# A Minibinder on the Helical Face of a Bacterial Aryl-Sulfate Sulfotransferase

The surface covered by this minibinder is mostly helical, a patch of aromatic and aliphatic side chains bordered by polar residues and a C-terminal tail. It belongs to a bacterial aryl-sulfate sulfotransferase, of which the sequence shown may be a single domain. Every structure and binding outcome described here is computed, not measured.

Target sequence: MKDGLFPPLFLAAVAENVPKKRSVHLYGHRTSVTLEPFFWRQLNEISAQKKISVQKIIEAIDHLQPNNLSSALRLFVLIESMQQYPEK

Starting 86-residue binder: SRREVLRRLRDILDEGGGRLSRRELIEIITELAEIQDEGEDTESEEYNEILAEVFSYLRENNPKAAALFYLMFADNENFRAKIAAQ

Folding the sequences together gives this model.
Amino acid sequence: MKDGLFPPLFLAAVAENVPKKRSVHLYGHRTSVTLEPFFWRQLNEISAQKKISVQKIIEAIDHLQPNNLSSALRLFVLIESMQQYPEK
Amino acid sequence: SRREVLRRLRDILDEGGGRLSRRELIEIITELAEIQDEGEDTESEEYNEILAEVFSYLRENNPKAAALFYLMFADNENFRAKIAAQ
Repeated sequence: MKDGLFPPLFLAAVAENVPKKRSVHLYGHRTSVTLEPFFWRQLNEISAQKKISVQKIIEAIDHLQPNNLSSALRLFVLIESMQQYPEK
Repeated sequence: SRREVLRRLRDILDEGGGRLSRRELIEIITELAEIQDEGEDTESEEYNEILAEVFSYLRENNPKAAALFYLMFADNENFRAKIAAQ
């Protein structure tokens, strides 16, 4: 039994765990965002689903003035993946 | 204080009885991420037990969220060790 303990999605995500840096242009400055490929893919999916560009999503989160933009984006992606959980 | 935060998270997990709301999950995960960003006491047994419990909960209920959570904390070797022991 090779991979019966873990779902295929988990194994694929872990296999691509090297963070990738992208420079983004925010109002009046440039900054770097570093996310694992799985996080970039999920961000692209959120962008397509909501019809809001990745650039606009990053700008919106940056407006909240997080201590670490990449950490805030990871948290955003994770929270978005949990929208199906009950509010209560 | 860090100890008070961890006690609160433990209380939420214990009181949830295996069924955490989205609001509770967000609170727990946000605090765990803040502890990691501060870079102190990420070797704590209680911190890493809480990480492992949240991972296990997500794995049972939402494999995508579990993968994202794992990657978020994957640099923590104590967390990885607890997951490997499961």

Each design is built on the current lead, initially the starting binder, and its substitutions are carried forward only if predicted binding improves. Residues belong to the binder unless labelled as the target's.

## 1. K64W+A67V

Both positions lie in helix 4, where K64 touches target F38 and Q42, and A67 sits against target F10 and F38. Once K64W+A67V is made, the binder is predicted to grip far more loosely than the current lead.

V67 keeps alanine's partners, but W64 trades target Q42 for Y85, and helix 2 loses contacts with target M82 and Y85. The added bulk may shift the binder's seating.

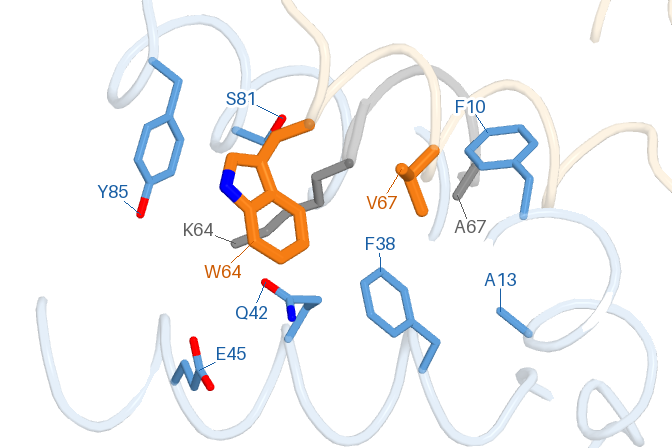
K64W+A67V near target F10, F38, Q42 and Y85, with old side chains gray, new ones orange and target residues blue. Throughout, dashed lines are the polar contacts of just the one model drawn; the text counts only contacts that most of the models share.

## 2. F55Y+A85S

F55, in helix 3, rests against target F10, while A85, in helix 5, has no lasting target contact. Checked computationally, F55Y+A85S looks like a downgrade.

S85 stays off the interface, Y55 only grazes target F10, and A67 loses that ring too. A hydroxyl may suit this nonpolar spot poorly.

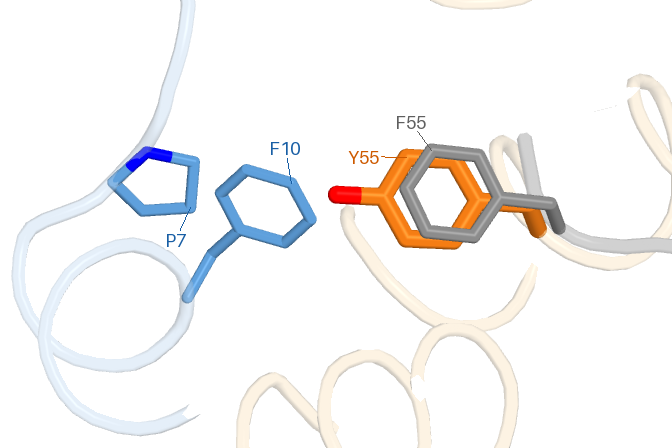
F55Y with target P7 and F10.

## 3. L68N+M72Q

In helix 4, L68 nestles among target F38, F39, V77 and L78, and M72 meets target F39, R74 and L78. If L68N+M72Q is introduced, the target is expected to find the binder a looser partner.

N68 hydrogen-bonds to target Q42 and S81, and Q72 to target S71, but nonpolar contact shrinks. Amides pay to shed their water, and the new bonds probably cannot repay that cost.

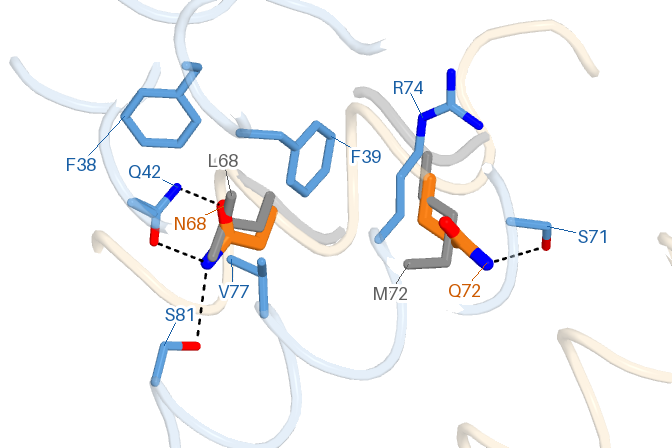
L68N+M72Q among target F38, F39, Q42, S71, R74 and S81.

## 4. L68N+Y70I

L68 occupies its hydrophobic pocket, and nearby Y70 spans target F10 and V14. According to the prediction, L68N+Y70I binds worse than the current lead.

N68 forms the same hydrogen bonds and again loses target V77. I70 gives up target V14, while F55 and A67 lose target F10. Thinner nonpolar coverage at both sites is the likely cause.

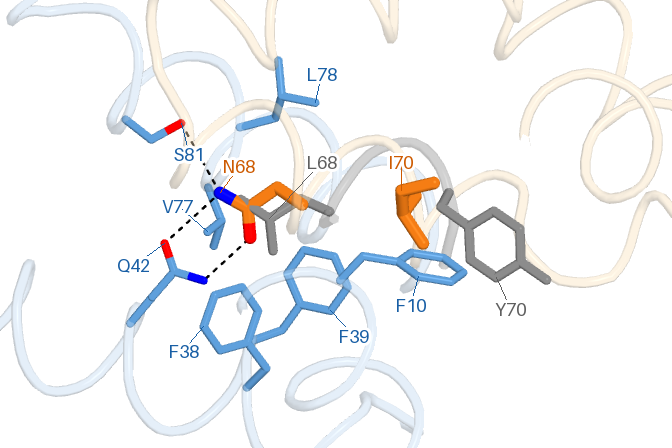
L68N+Y70I with target F10, F38, F39, Q42, V77 and S81.

## 5. S21Y+R22I

Loop residue S21 touches target K88. R22, in helix 2, contacts target Q83 and Y85, with a backbone hydrogen bond to target P86 and a salt bridge to target E87. With S21Y+R22I in place, the modelled grip is about as tight as the current lead's.

Those contacts vanish, while I22 and I26 pick up target M82. Either the exposed polar interactions are worth little, or the new packing offsets them.

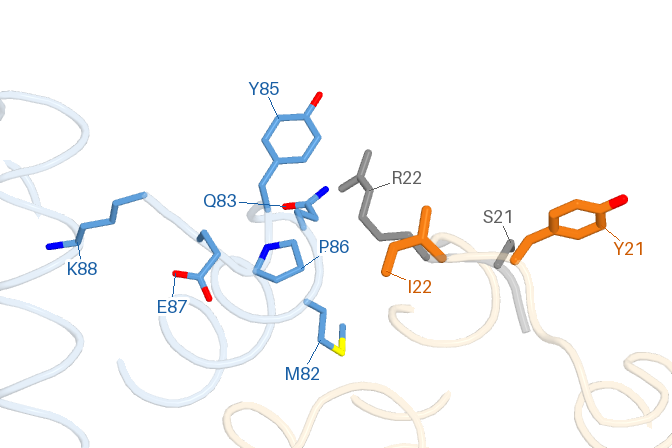
S21Y+R22I beside target M82, Q83 and Y85 through K88.

## 6. N62Q+L71H

Loop residue N62 hydrogen-bonds to the backbone of target S81 and touches target Y85. L71, in helix 4, contacts target A13, N17, F38 and F39. The computed verdict on N62Q+L71H is a step down.

Q62 reaches target M82 but loses the backbone bond, perhaps because it is too long. H71 hydrogen-bonds to target N17 while leaving target A13 and F38. Either substitution could be responsible.

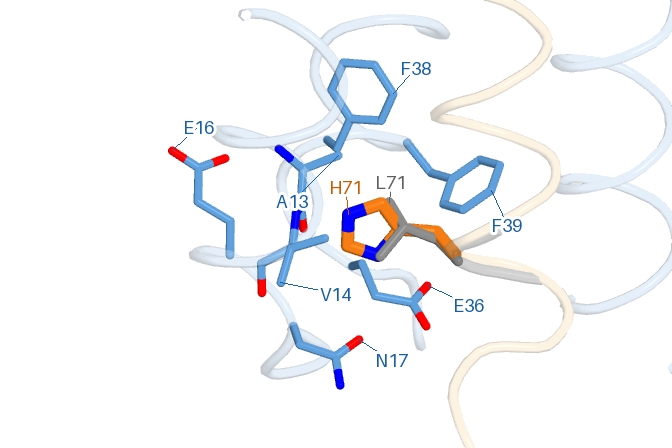
L71H with target A13, N17, F38 and F39.

## 7. L25I+A67E

L25, in helix 2, lies against target M82 and Y85, and A67 faces target F10 and F38. If L25I+A67E is built in, the target should meet a much looser partner, by prediction.

I25 only brushes target M82, and E67 hardly reaches target F38. Isoleucine's different branching may spoil the fit, and a carboxylate is a poor match for two phenyl rings.

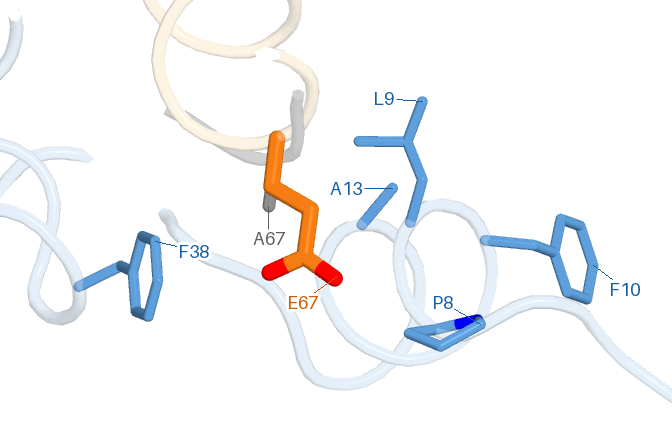
A67E near target L9, F10, A13 and F38.

## 8. L25R+L68M

L25 contacts target M82 and Y85, while L68 sits in the pocket around target F39 and V77. The prediction has L25R+L68M binding far worse than the current lead.

M68 keeps the pocket contacts and adds target Q42. R25 forms a salt bridge with target E87, but R22 loses its own, and both lose target Y85. Charge at position 25 plausibly disrupts a nonpolar site.

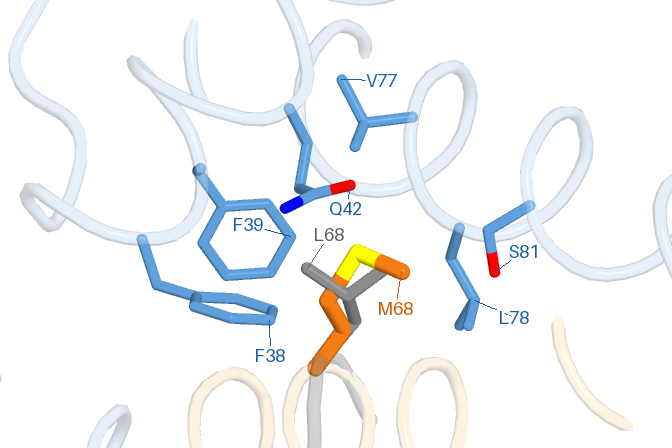
L68M among target F38, F39, Q42, V77 and L78.

## 9. R22K+L71V

R22 engages the target's tail, and L71 lies between target A13, N17, F38 and F39. Once R22K+L71V is made, the predicted grip stays about the same.

K22 loses the salt bridge and backbone bond, again suggesting that they are dispensable. V71 retains target A13 and F39 and gains target E36, so a smaller nonpolar residue seems tolerable here.

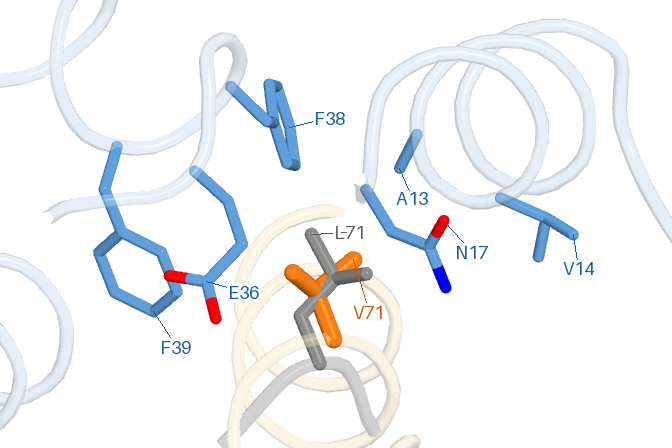
L71V with target A13, N17, E36, F38 and F39.

## 10. R59A+F69H

R59, in helix 3, skims target L5 and F6, and F69, in helix 4, leans on target L78. Evaluated computationally, R59A+F69H looks like an upgrade, and it becomes the current lead.

A59 makes no lasting contact and H69 only grazes target L78. Elsewhere, R22 gains target M82 and N62 hydrogen-bonds to target Q84. The substituted residues' own contacts do not explain the gain, though the binder may settle differently.

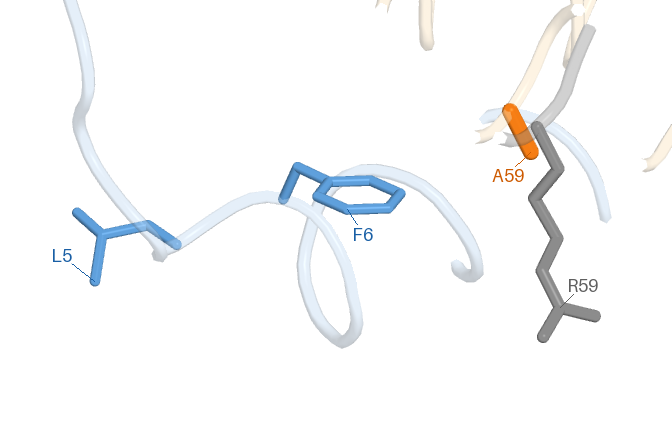
R59A beside target L5 and F6.

## 11. I29V+A67T

I29, in helix 2, touches target L78 and M82, and A67 still faces target F10 and F38. If I29V+A67T is added, the target is expected to find the binder a tighter partner, so this design takes the lead.

T67 keeps both aromatic partners. V29 and M72 gain target L75, and L58 gains target M82, although N62 loses its bond to target Q84. Trimming position 29 may let the helices close in, but neither substitution is tested alone.

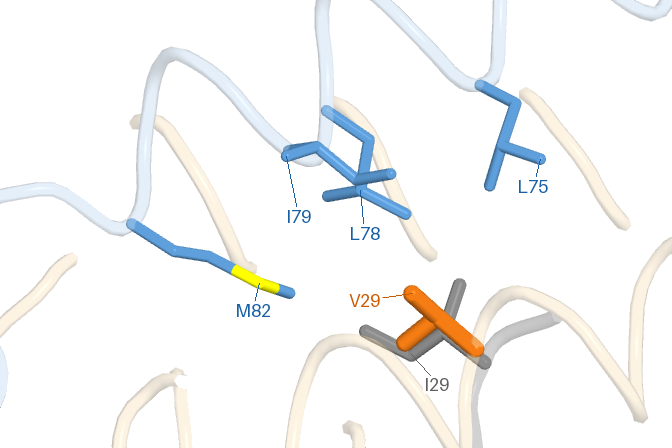
I29V among target L75, L78, I79 and M82.

## 12. P63K+L68M

P63, at the start of helix 4, touches target P7, and L68 now reaches target Q42 as well as its pocket. In the prediction, P63K+L68M binds worse than the current lead.

K63 retains target P7, but M68 loses target Q42, L58 loses target M82, and K64 loses target S81. Both new side chains are more flexible, which may make them costlier to hold in place.

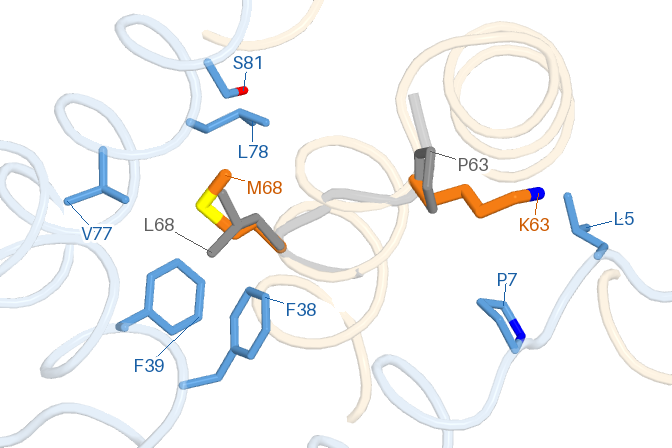
P63K+L68M with target P7, F38, F39, V77 and L78.

## 13. L58R+N62H

L58, in helix 3, contacts target M82 and Y85, while N62 hydrogen-bonds to target Y85 and the backbone of target S81. Once L58R+N62H is made, the modelled grip is much looser than the current lead's.

R58 makes only glancing contacts, and H62 touches target Y85 but forms neither bond. The pair probably sacrifices both nonpolar packing and a well-placed amide.

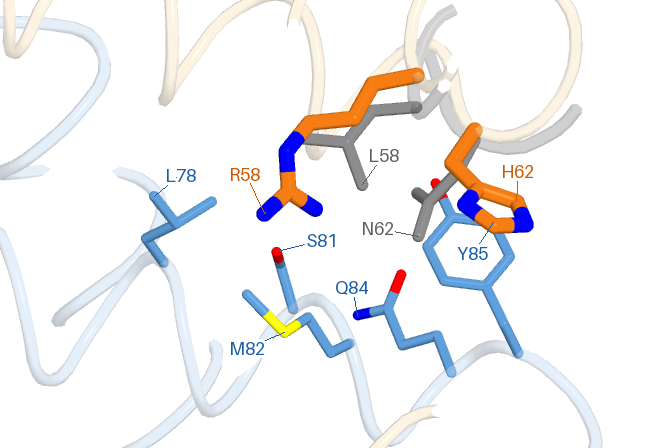
L58R+N62H near target S81, M82, Q84 and Y85.

## 14. L25F+K64Q

L25 rests on target M82 and Y85. K64 touches target Q42 and S81 and now forms a salt bridge with target E45. Assessed computationally, L25F+K64Q looks like a large downgrade.

F25 exchanges target Y85 for L78, and R22 loses much of its hold on the tail. Q64 hydrogen-bonds to target Q42 but forfeits the salt bridge. Altered shape and lost charge may both contribute.

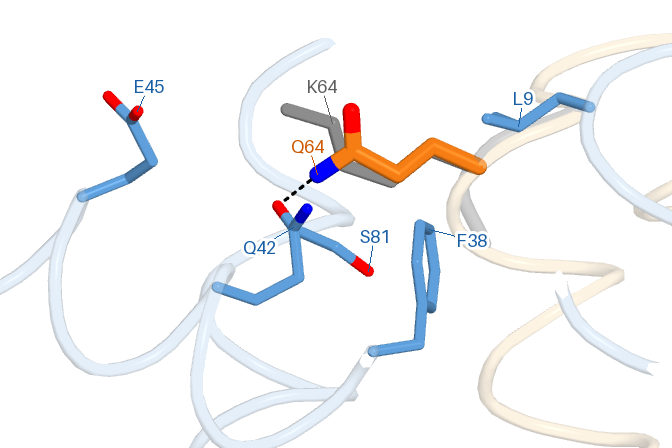
K64Q with target L9, F38, Q42, E45 and S81.

## 15. F55L+L58A

In helix 3, F55 meets target F10, and L58 meets target M82 and Y85. If F55L+L58A is introduced, the target is predicted to find a looser partner.

L55 merely brushes target F6, and A58 has no lasting contact. Both side chains appear too short to reach their former partners.

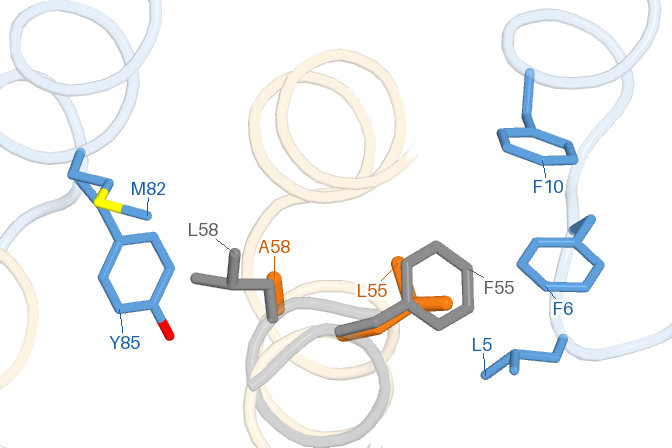
F55L+L58A with target F6, F10, M82 and Y85.

## 16. L20Y+S21F

In the loop before helix 2, L20 grazes target Y85 and P86, and S21 touches target K88. According to the prediction, L20Y+S21F binds worse than the current lead.

Neither ring finds a stable partner, and L25 and Y57 lose target Y85. Since an aromatic at position 21 was tolerated in design 5, L20Y is the likelier culprit, though unproven.

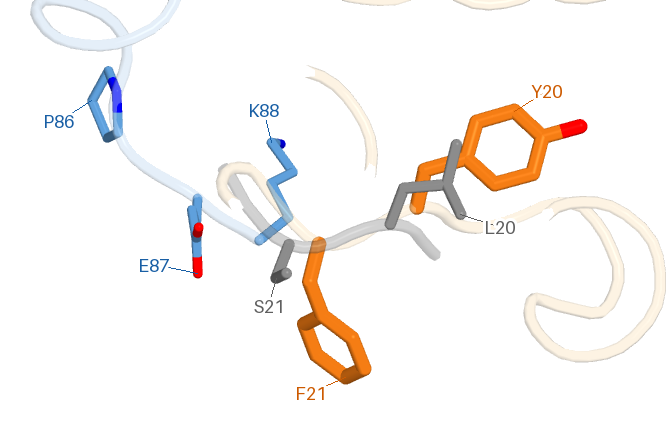
L20Y+S21F beside target P86, E87 and K88.

## What the target asks of a binder

The best design overall is design 11, carrying I29V+R59A+A67T+F69H. It is predicted to bind far better than the starting binder, with a confidently modelled interface.

Final sequence: SRREVLRRLRDILDEGGGRLSRRELIEIVTELAEIQDEGEDTESEEYNEILAEVFSYLAENNPKAATLHYLMFADNENFRAKIAAQ

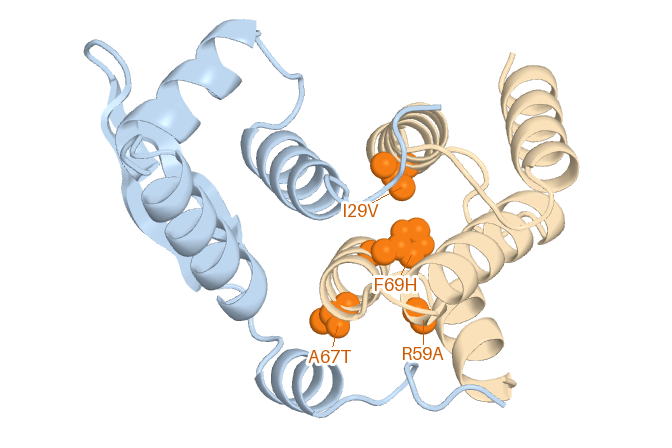
The final complex, with the target pale blue, the binder pale orange and side chains that differ from the start as orange spheres.

Because substitutions come in pairs, preferences at single positions remain inferences. The predictions favor leucine at 68, among target F38, F39, V77 and L78, and at 25 and 58, against target M82 and Y85. They favor valine at 29 beside target L75, and F55 and Y70 against target F10, with a small uncharged residue such as threonine at 67.

At the polar border, the predictions favor asparagine at 62 for the backbone of target S81, and lysine at 64 near target Q42 and E45. Position 22 is forgiving, 71 accepts leucine or valine, and 59 and 69 need little direct contact.

The changes to avoid are charge or polar amides in the hydrophobic patches, extra bulk at 25 or 64, and shortening at 55 or 58. In these models, a new hydrogen bond or salt bridge rarely makes up for lost nonpolar fit.